A lysine juts from a helix of the target, a RelE/StbE-family mRNA interferase toxin from a Parcubacteria group bacterium, and offers its positive charge to a nanobody. All structures and binding effects described here come from computation, not from experiment.

Target: MRISRIYYTKHFNRAYKKFSKDIQQQVRDREALFLADCFDSRLETHKLGGKLKGFWVFSITRKYRILFVFEDNKEVTFLDIDDHDLYR

Starting nanobody, numbered sequentially: QVQLQESGGGSVQAGGSLRLSCVASGSFSEKQPVDWYRQAPGKQRELVAGIFLGILTDYGDFVKGRFTISRDNAKNTVYLQMDSLKPEDTAVYYCAADADRFYRGGPAYWGHGTQVTVSS

This is the structural model for those sequences.
């Protein structure tokens, strides 16, 4: 599914700024894949359950994932980026 | 339309503890981001802690595990537990909430602030 627009929360922006330039570049590269097809197999995009029901994640690296939600009109909001073990 | 009121500020000696409260009125979703900021004289306002999606938390680097943000949805109240207080924690502490439920804005609603003073 092609994504038309990405919104960024303040929490996402604060988390992003704490990462190294290398991780930030990987975020940009993975964001490009996500815009073209948010279900690209390389992203391992999936829905969360439990306390985070209704939220989604996709992978940046083996360690880090982006937490997001779908909006209307093929738009999304990025909420956080952190260790994937925090979203299991 | 959210109104915020801080309480729990005061004077303590270094090493002491305070618990700040932020009571929200109006439509206040458990998913709506709420932050604590602080501002000392002559300094820029800085993030202390934030809570969003009801369970995810974020802290300023200077906190170093000394403060804990939490939320009681039944009381529409966000707390900041402040332990191991230092004189450099002396500031006015503000509660702030985002403009809407969509998680996309910065703070739009601010409380009036509560003074915290930490003596050596």
């Amino acid at each position: 599914m092609r994504i038309s627009r990405i919104y960024y929360t303040k929490h996402f922006n604060r988390a992003y700024k704490k990462f190294s330039k290398d991780i930030q570049q990987q975020v940009r590269d993975r964001e490009a894949l996500f815009l073209a097809d948010c279900f690209d197999s390389r992203l391992e995009t999936h829905k969360l359950g439990g306390k985070l029901k209704g939220f989604w994640v996709f992978s940046i690296t083996r360690k880090y994932r982006i937490l997001f939600v779908f909006e209307d009109n093929k738009e999304v909001t990025f909420l956080d980026i952190d260790d994937h073990d925090l979203y299991r | 339309q959210v109104q915020l009121q801080e309480s729990g500020g005061g004077s303590v000696q270094a090493g002491g503890s305070l618990r700040l409260s932020c009571v929200a009125s109006g439509s206040f979703s458990e998913k709506q981001p709420v932050d604590w900021y602080r501002q000392a004289p002559g300094k820029q306002r800085e993030l202390v802690a934030g809570i969003f999606l009801g369970i995810l938390t974020d802290y300023g680097d200077f906190v170093k595990g000394r403060f804990t943000i939490s939320r009681d949805n039944a009381k529409n109240t966000v707390y900041l537990q402040m332990d191991s207080l230092k004189p450099e924690d002396t500031a006015v502490y503000y509660c702030a909430a985002d403009a809407d439920r969509f998680y996309r804005g910065g703070p739009a609603y601010w409380g009036h602030g509560t003074q915290v003073t930490v003596s050596s």

That lysine, target Lys10, shares its helix with His11, Arg14 and Lys18. Beside them lie strands bearing Tyr7, Leu67, Glu71, Thr77, Leu79 and Asp80, and loops bearing Thr9, Leu52 and Phe55. Each mutant is made from the template, the best design so far, and compared with it. Substitutions are always in the binder.

## Mutant 1: Ala108Tyr

Ala108, in CDR3, has no steady contact with the target. The sequence containing Ala108Tyr is predicted to bind more tightly and becomes the template. The tyrosine packs on target Lys10, which gains a hydrogen bond from the binder's Gly106 backbone and loses its salt bridge to binder Asp35. The ring probably gives the lysine's hydrocarbon stem a surface to rest on.

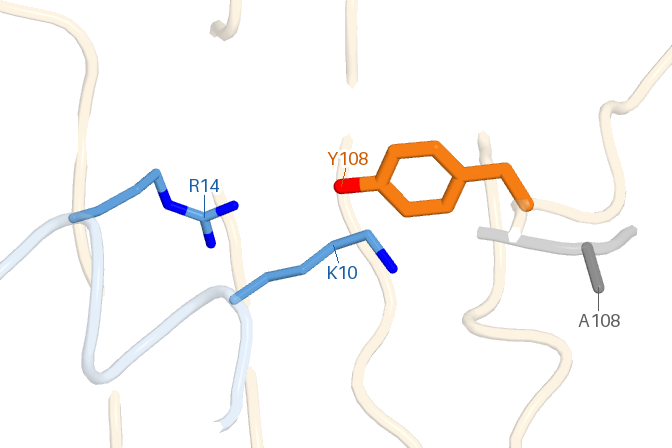
Ala108Tyr near target Lys10 and Arg14, with the old side chain gray, the new one orange and target residues blue. Here and below, any dashes link polar atoms that lie close in one sampled model; the text goes by what most predictions agree on, which may be fewer bonds.

## Mutant 2: Phe52Trp/Ile55Thr

In CDR2, Phe52 packs on target Thr9 and Leu79, and Ile55 on target Leu52. With Phe52Trp/Ile55Thr, the binder is expected to grip worse, so the template stays. The complex cannot be modelled confidently. Tryptophan may be too bulky or threonine too polar, but their effects cannot be separated.

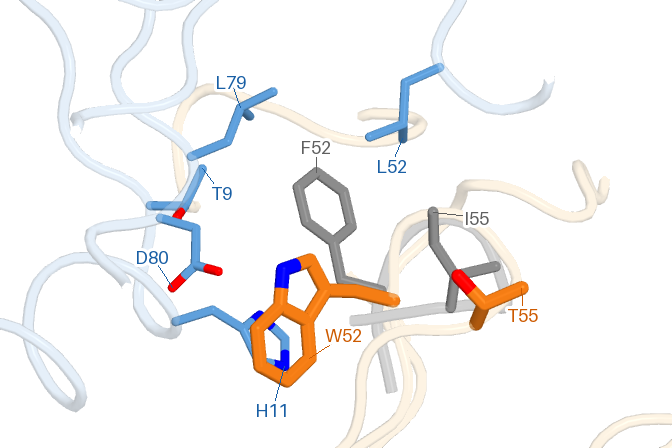
Phe52Trp/Ile55Thr with target Thr9, His11, Leu52, Leu79 and Asp80.

## Mutant 3: Phe52Leu

Here only Phe52, lying against target Thr9 and Leu79, changes. The Phe52Leu variant is the stronger binder in the model and is carried forward. Leucine keeps the contact with target Leu79 and trades Thr9 for His11. A smaller, flexible hydrophobic group seems to fit between helix and strand better than a ring.

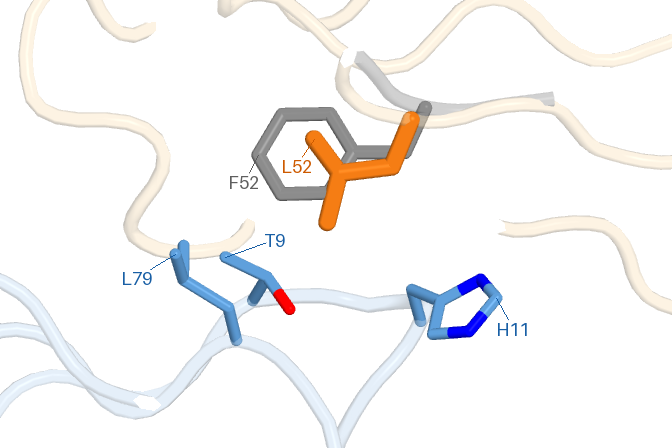
Phe52Leu with target Thr9, His11 and Leu79.

## Mutant 4: Pro107Glu/Tyr108Leu

In CDR3, Pro107 grazes target Lys10 and Tyr108 packs on it. The model estimates that Pro107Glu/Tyr108Leu greatly diminishes binding, and the pair is dropped. No reliable arrangement emerges. Losing the proline's rigidity, the tyrosine's ring or both could be responsible.

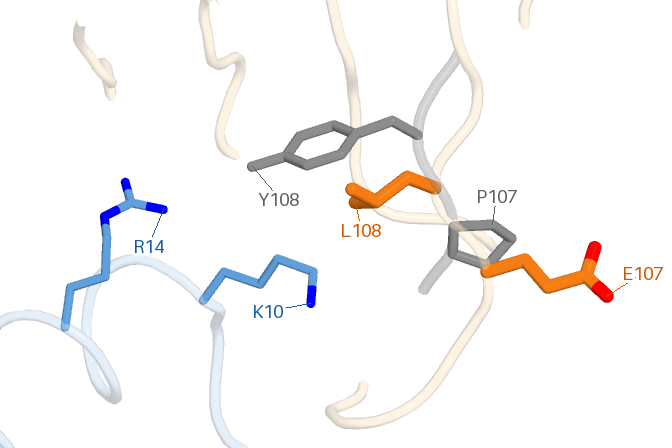
Pro107Glu/Tyr108Leu near target Lys10 and Arg14.

## Mutant 5: Leu56Val

Leu56, in CDR2, lightly touches target His11, Leu67 and Asp80. The sequence containing Leu56Val is predicted to bind far more loosely and is set aside. Valine packs on target Asp80, but the binder shifts. Despite some new contacts, its Leu52 and Asp58 leave target His11, and its Asp98 loses the salt bridge to Lys10. Leucine's extra reach may help seat the loop.

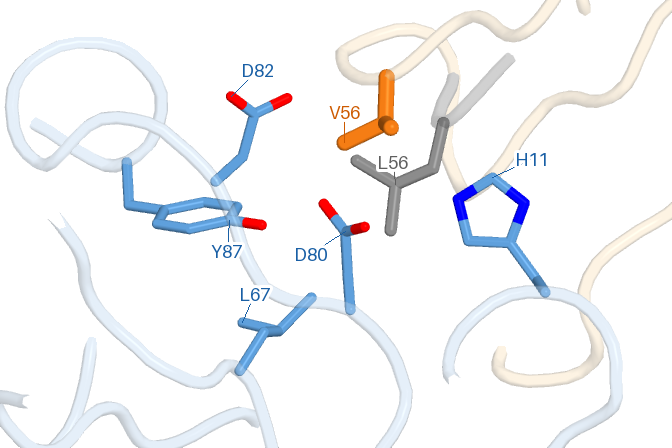
Leu56Val with target His11, Leu67 and Asp80.

## Mutant 6: Asp58Thr

Asp58, in CDR2, packs on target His11 and forms a salt bridge with Arg14. With Asp58Thr, the computed grip is much worse, and aspartate stays. Threonine still meets His11 but, being neutral, cannot make the salt bridge, which is the likely cost.

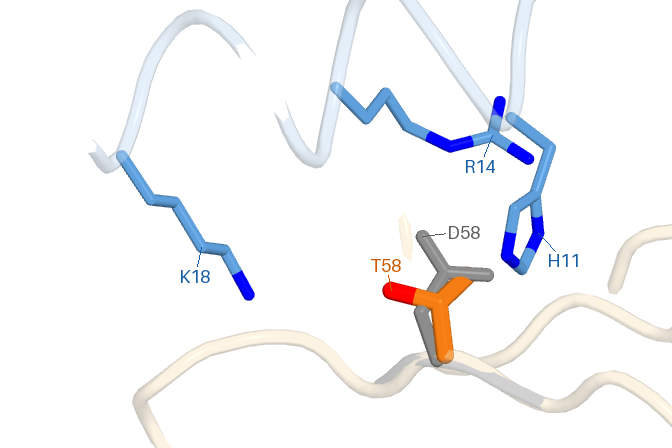
Asp58Thr with target His11, Arg14 and Lys18.

## Mutant 7: Tyr103Gly

Tyr103, in CDR3, only brushes target Tyr8, Thr9 and Thr77. The Tyr103Gly variant is predicted to be the stronger binder and becomes the template. Glycine makes a backbone-to-backbone hydrogen bond with target Lys10. Binder Phe102 gains packing on target Phe55 and Val69, and binder Leu56 on Leu67. Removing the side chain probably lets the loop settle closer.

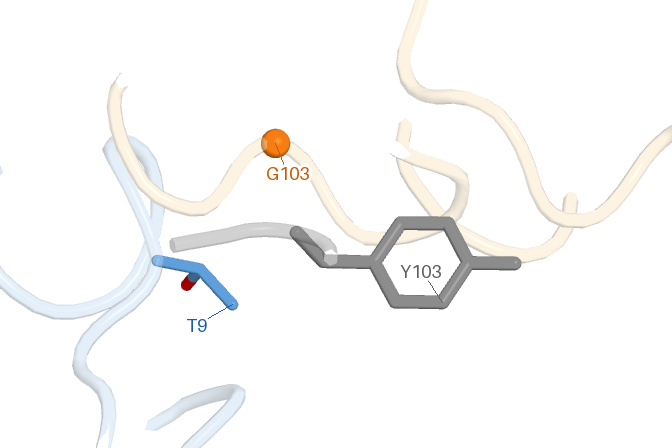
Tyr103Gly beside target Thr9.

## Mutant 8: Phe102Ile

Phe102, in CDR3, covers target Phe55, Val69, Thr77 and Leu79. The model estimates that Phe102Ile diminishes binding, so phenylalanine is retained. Isoleucine reaches only Thr77, and other contacts lapse, including the salt bridge from binder Arg101 to target Glu71. It is apparently too short to span this largely hydrophobic patch.

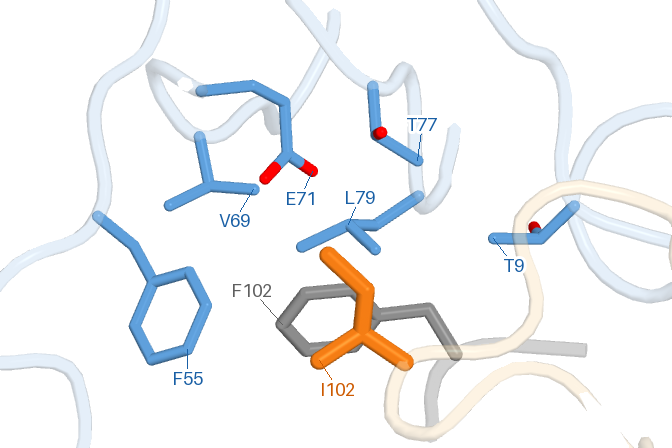
Phe102Ile with target Phe55, Val69, Thr77 and Leu79.

## Mutant 9: Gly103Glu

Gly103 holds the backbone hydrogen bond to target Lys10. The sequence containing Gly103Glu is expected to bind far more loosely and is discarded. Glutamate merely skims target Arg5 and Tyr8, the binder moves, and its Asp98 loses the salt bridge to Lys10. Together with the tyrosine result, this suggests that a sizeable side chain obstructs the loop's approach.

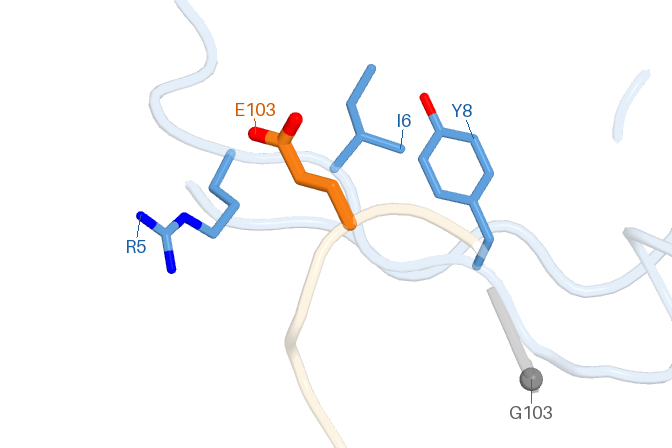
Gly103Glu near target Arg5, Ile6 and Tyr8, with the old binder laid onto the new pose.

## Mutant 10: Ile55Phe/Gly105Ser

Ile55 in CDR2 packs on target Leu52, while Gly105 in CDR3 grazes target Lys10. With Ile55Phe/Gly105Ser, the predicted grip is about the same, and the template is unchanged. Both new residues keep their predecessors' contacts. Binder Leu56 gains target His11, while binder Leu52 loses target Leu79 and binder Phe102 loses target Phe55, so gains and losses may cancel.

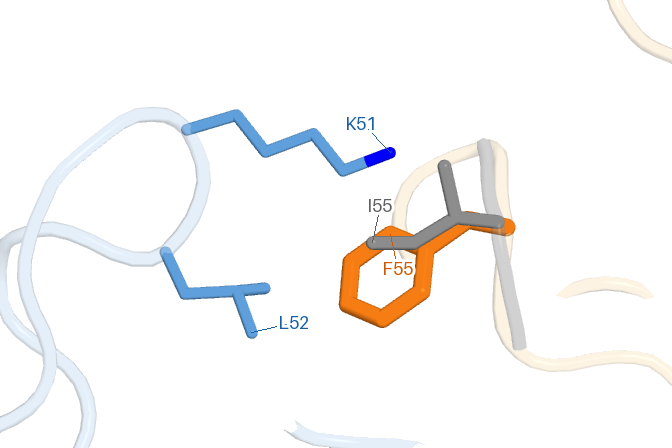
Ile55Phe beside target Lys51 and Leu52.

## Mutant 11: Leu52Tyr

Binder Leu52 sits against target His11 and Leu79. The Leu52Tyr variant is the weaker binder in the model, so leucine stays. Tyrosine packs on target His11 and Asp80 and hydrogen-bonds to Asp80, but leaves Leu79, and binder Leu56 and Phe102 lose packing too. The new bond apparently does not repay the cost of accommodating a ring.

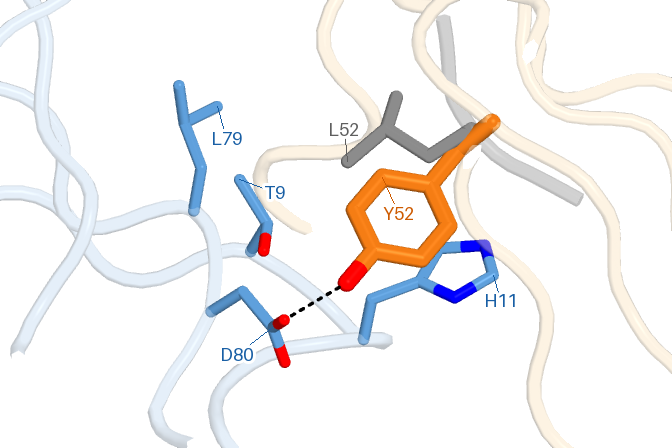
Leu52Tyr with target Thr9, His11, Leu79 and Asp80.

## Mutant 12: Arg104Tyr

Arg104, in CDR3, packs on target Tyr7, Thr9 and Thr77, hydrogen-bonds to Thr77 and forms a salt bridge with Glu71. The model estimates that Arg104Tyr sharply diminishes binding, and it is not kept. Tyrosine makes only glancing contact with target Tyr8. It probably cannot replace arginine's combination of a long stem and a charged tip.

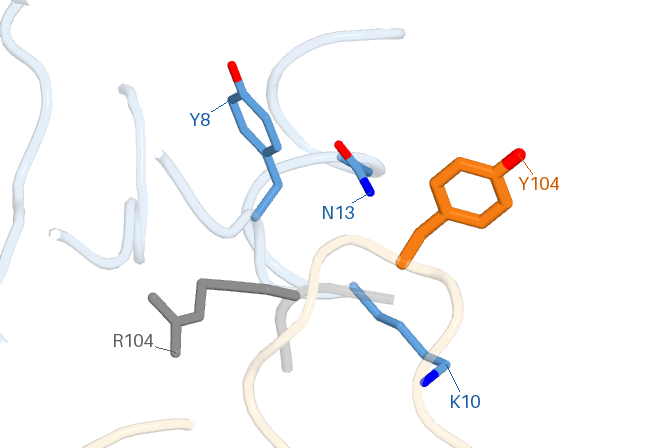
Arg104Tyr near target Tyr8, Lys10 and Asn13, with the old binder laid onto the new pose.

## Mutant 13: Leu52Pro

Binder Leu52 still packs on target His11 and Leu79. The sequence containing Leu52Pro is predicted to bind far more loosely, leaving the template in place. The model finds no dependable placement. Proline lacks leucine's reach and constrains the backbone, which may distort CDR2.

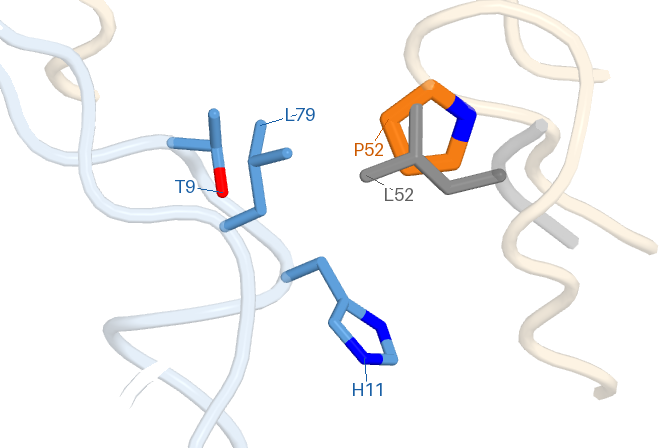
Leu52Pro with target Thr9, His11 and Leu79.

## Mutant 14: Pro33Glu/Ile55Phe

Pro33, in CDR1, makes no lasting contact, and Ile55 packs on target Leu52. With Pro33Glu/Ile55Phe, the binder is expected to grip better, and both substitutions are carried forward. Glutamate packs on target Lys10 and His11, hydrogen-bonds to the His11 backbone and forms a salt bridge with Arg14. The new phenylalanine touches target Leu52 and Phe55, while binder Phe102 leaves target Phe55 and Val69. An acid plausibly suits the basic helix, and a ring the hydrophobic loop, but neither is tested alone.

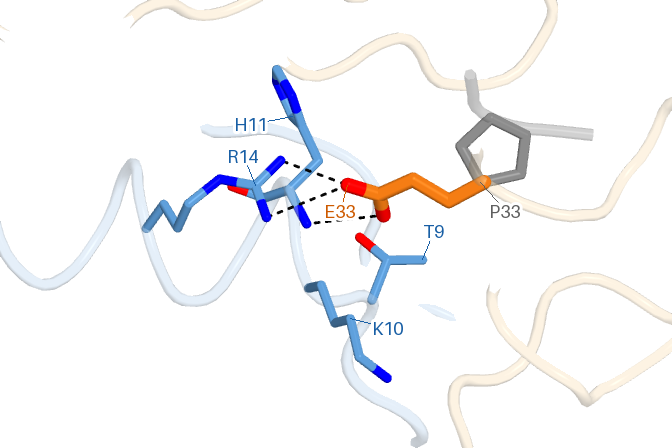
Pro33Glu with target Thr9, Lys10, His11 and Arg14.

## Mutant 15: Asp58Glu

Asp58 packs on target His11 and pairs with Arg14. The Asp58Glu variant is computed to be the weaker binder and is not adopted. Glutamate forms salt bridges with target Arg14 and Lys18 but leaves His11. Charge alone is seemingly not enough: the shorter aspartate serves both His11 and Arg14.

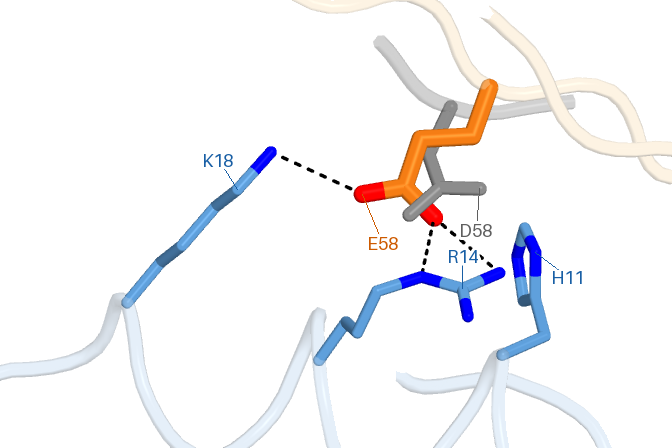
Asp58Glu with target His11, Arg14 and Lys18.

## Mutant 16: Tyr108Leu

Tyr108 lies against target Lys10. The model estimates that Tyr108Leu greatly diminishes binding, so tyrosine stays. Leucine finds no steady contact. Binder Asp35 regains its salt bridge to Lys10, but binder Glu33 loses its contacts with Lys10 and His11. Like alanine, leucine appears unable to support the lysine as the ring does.

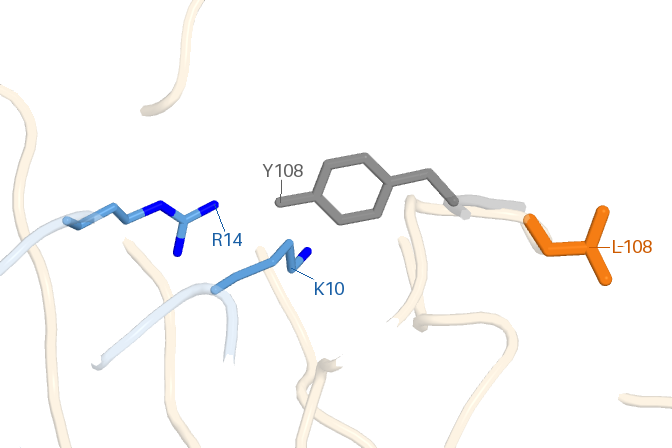
Tyr108Leu near target Lys10 and Arg14.

## What the target wants

The best design is mutant 14, carrying Pro33Glu/Phe52Leu/Ile55Phe/Tyr103Gly/Ala108Tyr. It is predicted to bind far better than the starting nanobody, with a confidently modelled interface.

Final sequence: QVQLQESGGGSVQAGGSLRLSCVASGSFSEKQEVDWYRQAPGKQRELVAGILLGFLTDYGDFVKGRFTISRDNAKNTVYLQMDSLKPEDTAVYYCAADADRFGRGGPYYWGHGTQVTVSS

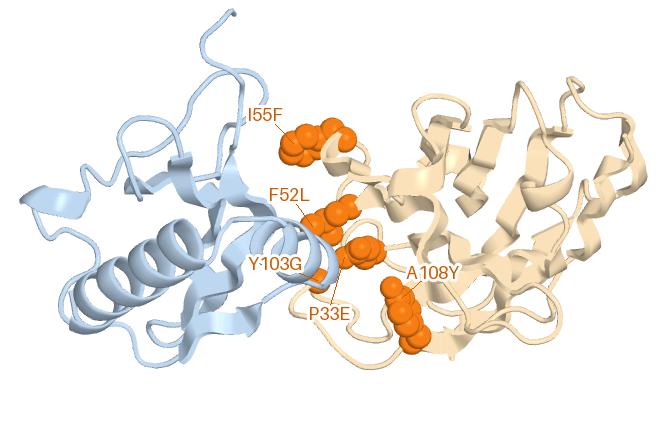
The final complex, with the target pale blue, the binder pale orange and side chains that differ from the start as orange spheres.

Along the target's basic helix, the predictions favor acids and a ring. Binder Glu33, Asp35 and Asp58 pair with target Arg14, while Asp98, the Gly106 backbone and Tyr108 surround target Lys10.

Across the neighboring strands and loops, they favor hydrophobic side chains of the right size: leucine at binder positions 52 and 56, against target His11 and Leu79, and phenylalanine or isoleucine at 55, against target Leu52. In CDR3 they prefer phenylalanine at 102, glycine at 103 and arginine at 104, facing target Tyr7 and Glu71.

They disfavor aromatic rings or proline at binder position 52, shorter side chains at 56 or 102, a neutral residue or longer acid at 58, bulk at 103, and loss of Arg104 or the ring at 108.